An aspartate sits in a loop between helices of the target, the antitoxin HipB from Gammaproteobacteria, at a site it shares with a glutamate, a lysine and several leucines. The binder is an antibody Fv.

Target sequence: MVITTAKMLSHVIREFRYQGDLSQTDVAKLSGTTQARISAFENEPERTKLETLFKILAGLELELIVQPRKKSSDTARSIKEPTATYDDDEAW

Starting design: VH: EVQLVQSGAEVKKPGSSVKVSCKASGYTFTSYMISWVRQAPGQGLEWMGEIEPSSGTAYYAQKFQGRVTITADESTSTAYMELSSLRSEDTAVYYCARTQTYLRLIIRFWGQGTLVTVSS VL: NFMLTQPHSVSESPGKTVTISCTRSSGNIRSDNVQWYQQRPGSAPTTVIYRNILRMSGVPDRFSGSIDSSSNSASLTISGLKTEDEADYYCQSADRSRYYAVFGGGTKLTVL

Structure prediction before any mutation:
């Protein structure tokens, strides 16, 4: 999944909490933090310290992958190997 | 409230097959896996396999490979376990259990059990 | 492949504390989450602890789970024992190499 904002991140992480049938208190126990900090992360993620974020990720057995952002362009080249330019053809 | 309700007890002859059902309610059926665990009289718990209802993909313990078939019907929120070529050693209580999809093989909810007796 | 080993039985008096061990034969106990199930006679198992330390809803806080890396084991601790705690207890973990739920052999708890 591609995540570009703190709000998207908090929503995705909350979804994992739901899939695991975990309360905020459960995540706090797993993460070595408080229920209040879990709630703050889910509601105001942009104010959460990175240290707290990584505790939450560890408690949920999740990890982050950082990769270059792909351009929002024609995908024909990625399917057919590196061919040129504007869209038409890499079919050769 | 999560509930797993299984079909009733069965008496079977050696060589036949049994199909046990497990009807789920109180949650989104395709968001979780269903495991099958059996317990012979006086014995411990033995995992048989599980299914991912969203994909229909089933996983089987090697001991039961070739004899067990686990399926799911999303439209009725029901999982099934069929065990073929029954032997007297297959006499057991068969449980379905709900497990997680992203951290697999974590059981939190159990069905009531289905006694299958294999006798001549 | 690994096994989970539990004592066959334990007993203790009402009001006291008992600890049931679950030792993993190979690999690291911390590598895979440990669950604990209670099974009263004639009944289906119920989950009391999952993910090493979390109690299921409705389970009293006198039940606790823990992990000890040095002995490669998990433990279920029951304090303030009550006669209704008399049951069989099973630990369970995952063998990811063969996609298999590994159960311990079970421990019969007697409260005298």
């Amino acid at each position: 999944m591609v995540i570009t904002t703190a709000k998207m991140l908090s929503h995705v992480i909350r979804e994992f909490r739901y899939q695991g049938d975990l309360s905020q208190t459960d995540v706090a126990k797993l993460s070595g933090t408080t229920q209040a900090r879990i709630s703050a992360f889910e509601n105001e993620p942009e104010r959460t310290k990175l240290e707290t974020l990584f505790k939450i990720l560890a408690g949920l057995e999740l990890e982050l992958i950082v990769q270059p952002r792909k351009k929002s362009s024609d995908t024909a080249r990625s399917i057919k190997e590196p061919t040129a330019t504007y869209d038409d053809d890499e079919a050769w | 409230e999560v509930q797993l309700v299984q079909s009733g007890a069965e008496v079977k002859k050696p060589g036949s097959s049994v199909k046990v059902s497990c009807k789920a309610s109180g949650y989104t059926f395709t968001s979780y896996m269903i495991s099958w665990v059996r317990q012979a009289p006086g014995q411990g718990l033995e995992w048989m396999g599980e299914i991912e209802p969203s994909s229909g993909t089933a996983y089987y313990a090697q001991k039961f490979q070739g004899r067990v078939t686990i399926t799911a019907d999303e439209s009725t929120s029901t999982a099934y376990m069929e065990l073929s070529s029954l032997r007297s050693e297959d006499t057991a209580v068969y449980y379905c259990a709900r497990t997680q999809t992203y951290l697999r093989l974590i059981i939190r909810f159990w069905g009531q059990g289905t006694l299958v007796t294999v006798s001549s | 492949n690994f096994m989970l080993t539990q004592p066959h039985s334990v007993s203790e008096s009402p009001g006291k504390t008992v600890t049931i061990s679950c030792t993993r034969s190979s690999g690291n106990i911390r590598s895979d989450n440990v669950q604990w199930y209670q099974q009263r006679p004639g009944s289906a198992p119920t989950t009391v602890i999952y993910r090493n330390i979390l109690r299921m809803s409705g389970v009293p806080d006198r039940f606790s789970g823990s992990i000890d890396s040095s002995s490669n084991s998990a433990s279920l601790t029951i304090s303030g024992l009550k006669t209704e705690d008399e049951a069989d207890y099973y630990c369970q973990s995952a063998d990811r190499s063969r996609y298999y739920a590994v159960f311990g052999g079970g421990t019969k708890l007697t409260v005298l």

Every structure and outcome here is computed, by comparing predicted interfaces, and none is measured. Numbering is sequential along each chain. Binder residues are marked VH or VL, and unmarked residues belong to HipB.

At the start, the aspartate, Asp21, forms salt bridges with VH Arg98 and VH Arg108, while Glu61 pairs with VL Arg51. CDR-L2 also lies against the helix bearing Asp26, Lys29 and Leu30. Each variant is compared with the reference, meaning the best design so far.

Is the VL N33H variant predicted to bind worse than the reference? Yes, worse. In CDR-L1, VL Asn33 hydrogen-bonds to Glu61. The larger histidine may be unable to reproduce that bond, but the variant cannot be placed reliably enough to tell.

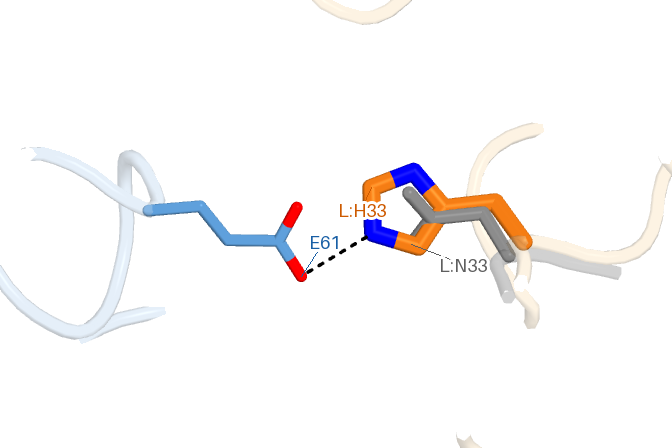
VL N33H is shown beside Glu61, with the old side chain gray, the new one orange and the target blue. Only one of the repeated predictions is pictured each time, with dashes for its possible hydrogen bonds; the text goes by what most predictions agree on, which may be fewer bonds.

Could VH T101V boost the predicted affinity? No, it likely stays level, so the threonine is retained. VH Thr101 in CDR-H3 only grazes Gln19, and the similarly sized valine makes no lasting contact, which suggests that the hydroxyl contributes little.

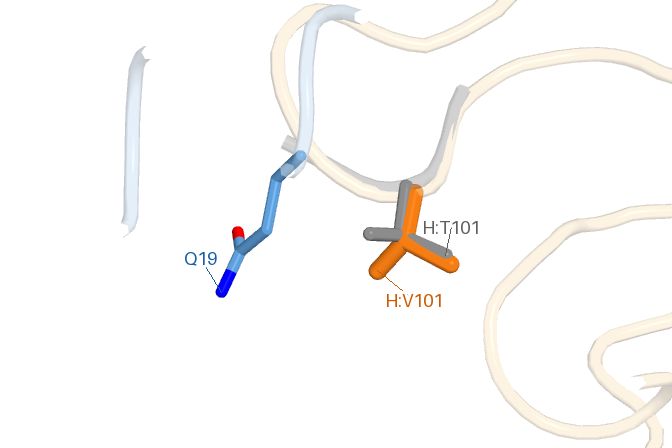
VH T101V is shown with Gln19.

Is any binding penalty expected from VL R96E? Yes, there is a penalty. VL Arg96 in CDR-L3 lies just within reach of Glu61. The variant's pose is uncertain, but reversing the charge could turn a weak attraction into repulsion.

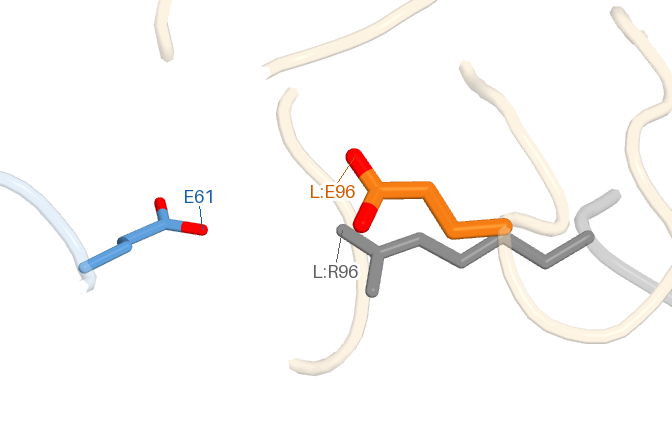
VL R96E is shown with Glu61.

Does VL I53W make for a better or a worse predicted binder? A far worse one. VL Ile53 in CDR-L2 rests against Leu30, one aliphatic side chain on another. Tryptophan is also hydrophobic but may be too bulky here, although no dependable structure emerges to confirm it.

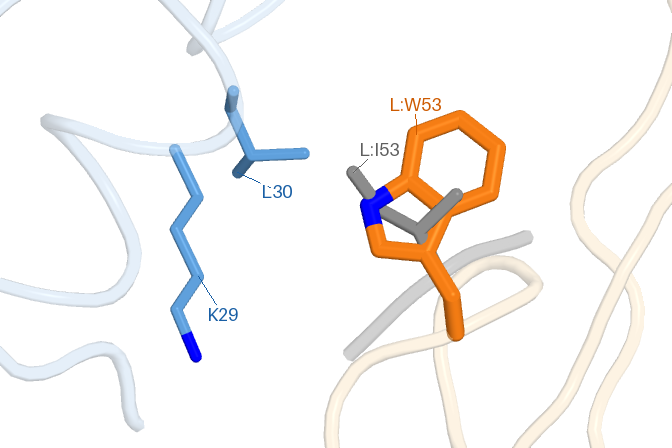
VL I53W is shown with Lys29 and Leu30.

In which direction does modelled binding move with VH Y102I? Steeply downward. VH Tyr102 in CDR-H3 lies against Phe16 and Gln19 and hydrogen-bonds to the Leu60 backbone. Where the isoleucine would sit is unclear, but with neither ring nor hydroxyl it probably cannot span those residues.

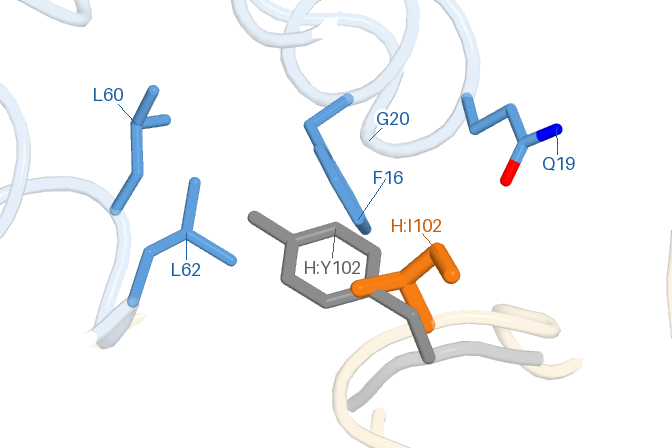
VH Y102I is shown with Phe16, Gln19, Leu60 and Leu62.

Does VL L54N reduce predicted binding? Yes, greatly. VL Leu54 in CDR-L2 fits against Asp26, Lys29 and Leu30. The variant has no trustworthy pose, but since asparagine is close to leucine in size, its polarity is the likelier problem.

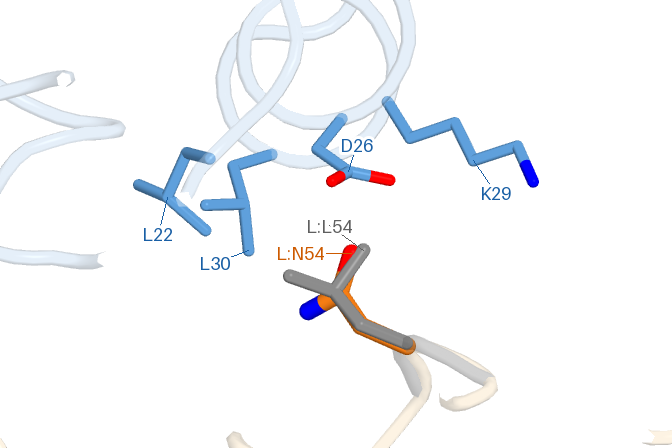
VL L54N is laid onto the earlier design's pose beside Leu22, Asp26, Lys29 and Leu30.

Is the VL Y50L variant expected to bind worse than the reference? No, it is better, and it becomes the reference. The framework residue VL Tyr50 contacts Leu22 and hydrogen-bonds to Asp26, whereas leucine only brushes Gly20 and Leu22. Elsewhere, VH Gln100 gains a hydrogen bond to the Gly20 backbone, and VH Tyr32 leaves Asp21 for Gln19. The smaller side chain may let VH settle more favorably, outweighing the lost bonds.

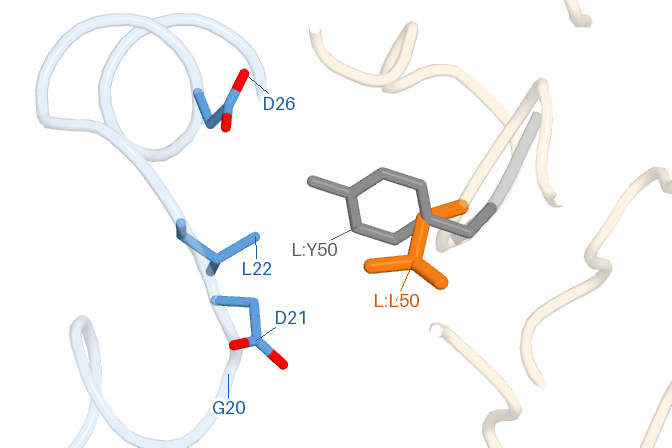
VL Y50L is shown with Gly20, Asp21, Leu22 and Asp26.

Could VH R108Y raise the computed affinity? No, it likely lowers it. In this reference, VH Arg108 of CDR-H3 simply leans on Asp21. Tyrosine keeps that contact, touches Gly20 and bonds to its backbone. However, hydrogen bonds from VH Tyr32 to the Tyr18 backbone and from VH Tyr102 to the Leu60 backbone disappear, so accommodating the ring may disturb the wider fit.

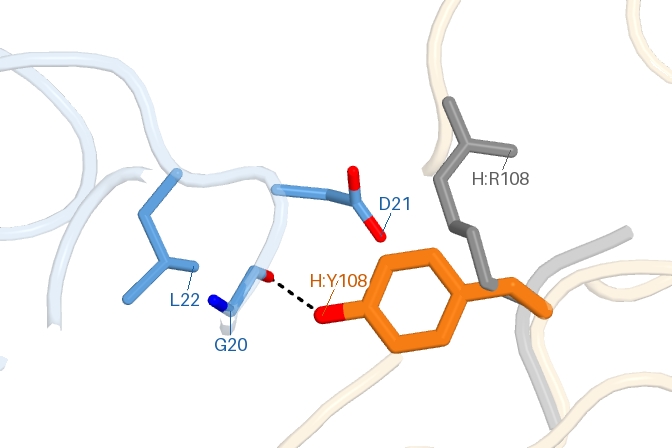
VH R108Y is shown with Gly20, Asp21 and Leu22.

Does VH T99S carry a predicted binding penalty? No, it brings a bonus, and it joins VL Y50L in the reference. Neither threonine nor serine at this CDR-H3 position touches HipB consistently, so the contacts do not explain the gain.

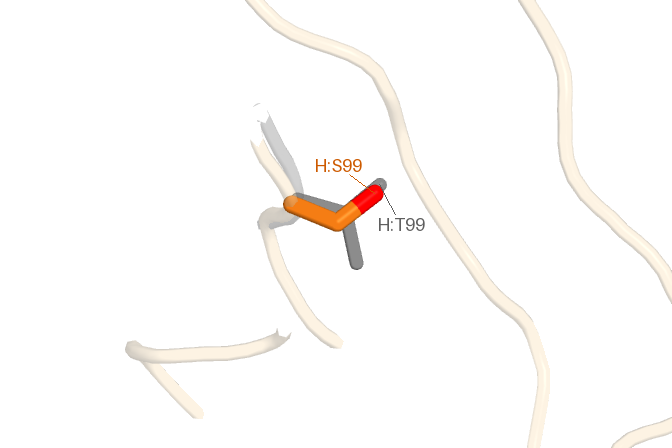
VH T99S is shown with no target residue close enough to draw.

Is the modelled binder better or worse with VL L54W? Much worse. Tryptophan replaces the leucine that lies along Asp26, Lys29 and Leu30, and the complex can no longer be modelled with confidence. Taken with the asparagine variant, this suggests that the position needs both nonpolar character and moderate size.

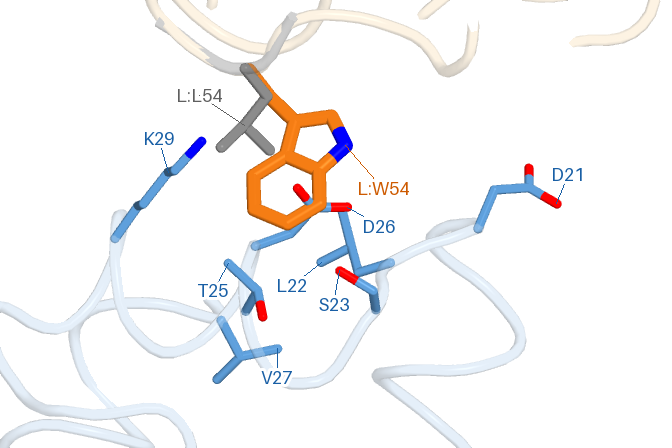
VL L54W is laid onto the earlier design's pose near Leu22, Thr25, Asp26 and Lys29.

Which way does predicted binding go with VH Q100T? Downward. VH Gln100 in CDR-H3 touches Gly20 and hydrogen-bonds to its backbone. Threonine keeps the contact but loses the bond, probably because it is too short. VH Tyr32 also moves from Gln19 back to Asp21.

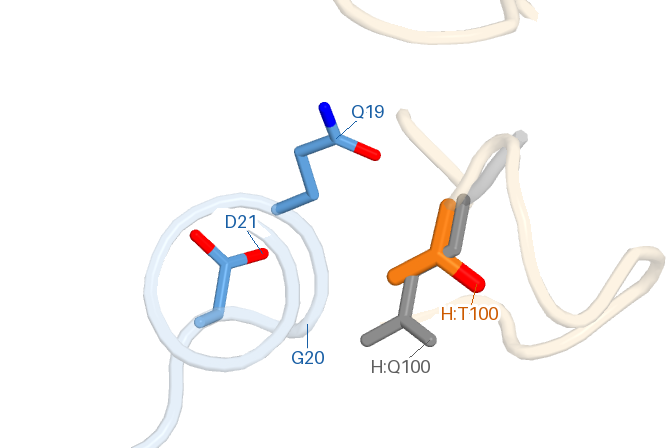
VH Q100T is shown with Gln19, Gly20 and Asp21.

Does VH L103F weaken computed binding? Yes, by a large margin. VH Leu103 in CDR-H3 sits against Glu61. Phenylalanine reaches Leu60 as well, and VH Tyr32 regains Asp21, but VH Tyr102 loses both its bond to the Leu60 backbone and its contact with Leu62. The added ring appears to dislodge a more valuable neighbor.

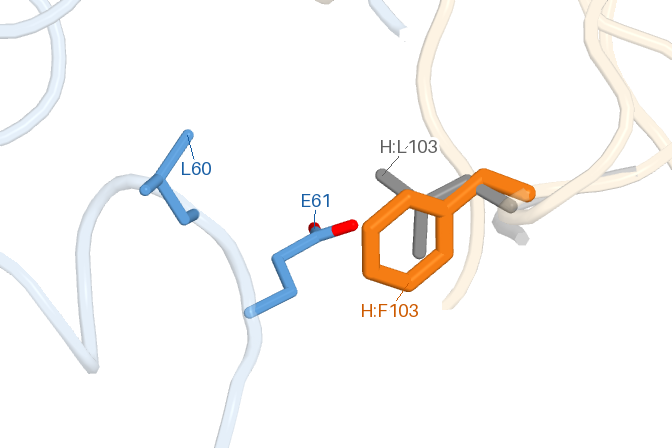
VH L103F is shown with Leu60 and Glu61.

Is the VH F109L variant a poorer predicted binder than the reference? Yes, poorer. VH Phe109 in CDR-H3 skims Asp21, while leucine has no persistent contact. VH Tyr32 and VH Gln100 lose their bonds to the Tyr18 and Gly20 backbones, and new ones from VH Tyr32 to Asp21 and VH Arg108 to the Gly20 backbone apparently do not compensate. The ring may help to brace the loop.

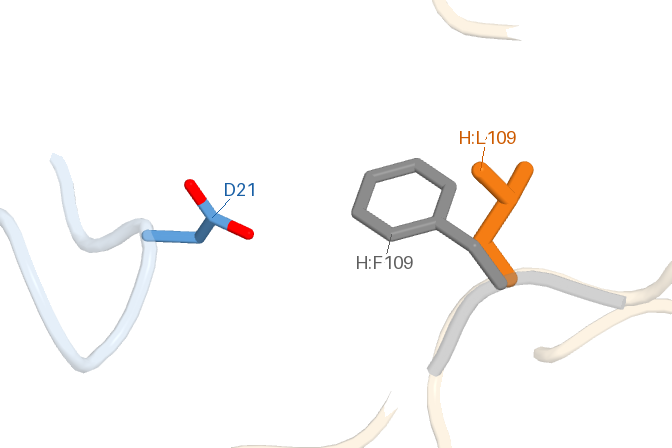
VH F109L is shown with Asp21.

Could VL R51L strengthen modelled binding? No, it likely weakens it severely. VL Arg51 in CDR-L2 forms a salt bridge with Glu61 and a hydrogen bond to the Gly59 backbone. Leucine can make neither and meets Leu22 and Leu30 instead. VH Tyr32 also loses Tyr18 and Gln19, though VH Arg108 gains a salt bridge with Asp21. Nonpolar contact seems a poor substitute for the charged anchor.

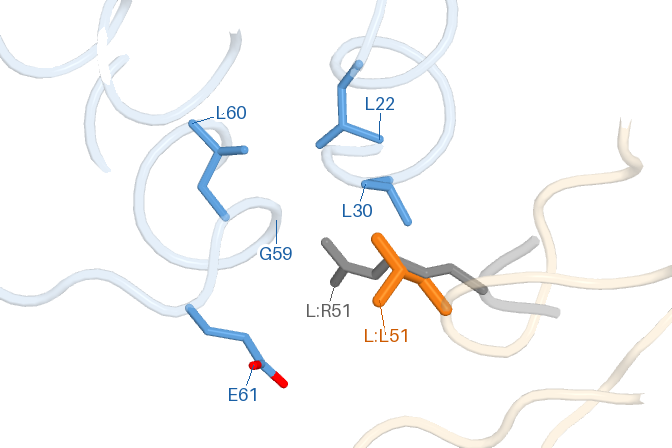
VL R51L is shown with Leu22, Leu30, Gly59 and Glu61.

Is there a predicted cost to binding from VH R108L? None; it is a gain, and the mutation is kept. VH Arg108 now touches Asp21 and bonds to its backbone, without a salt bridge. Leucine keeps only the packing, while VH Gln100 gains a hydrogen bond to Asp21 and VL Ile53 parts from Leu30. Being smaller than arginine or tyrosine, leucine may give the glutamine room to reach the aspartate.

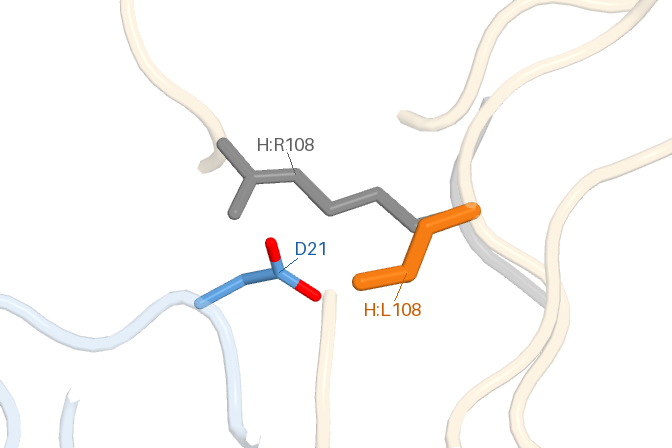
VH R108L is shown with Asp21.

The best design overall combines VH T99S/R108L with VL Y50L and is predicted to bind far better than the start.

Final design: VH: EVQLVQSGAEVKKPGSSVKVSCKASGYTFTSYMISWVRQAPGQGLEWMGEIEPSSGTAYYAQKFQGRVTITADESTSTAYMELSSLRSEDTAVYYCARSQTYLRLIILFWGQGTLVTVSS VL: NFMLTQPHSVSESPGKTVTISCTRSSGNIRSDNVQWYQQRPGSAPTTVILRNILRMSGVPDRFSGSIDSSSNSASLTISGLKTEDEADYYCQSADRSRYYAVFGGGTKLTVL

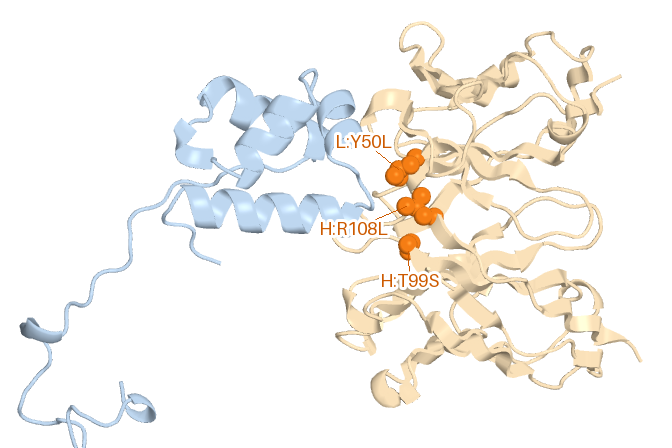
The whole final complex is shown with HipB pale blue, the binder pale orange and the side chains that differ from the start as orange spheres.

The predictions favor a binder that meets each acidic loop residue with an arginine and a neutral hydrogen-bond partner: VH Arg98 and VH Gln100 at Asp21, and VL Arg51 and VL Asn33 at Glu61. They also favor side chains that reach HipB's backbone, notably VH Tyr102 at Leu60, VH Gln100 at Gly20 and VH Tyr32 at Tyr18. Medium-sized aliphatic residues suit VL positions 53 and 54 along the helix, and VH position 103 beside Glu61. Leucine is preferred at VL 50 and VH 108, serine at VH 99 and phenylalanine at VH 109.

They disfavor bulky aromatics at the aliphatic positions, asparagine at VL 54, an acidic side chain near Glu61, and the loss of VL Arg51 or VH Tyr102. Extra contact at one position tends not to pay when it costs hydrogen bonds to HipB's backbone elsewhere.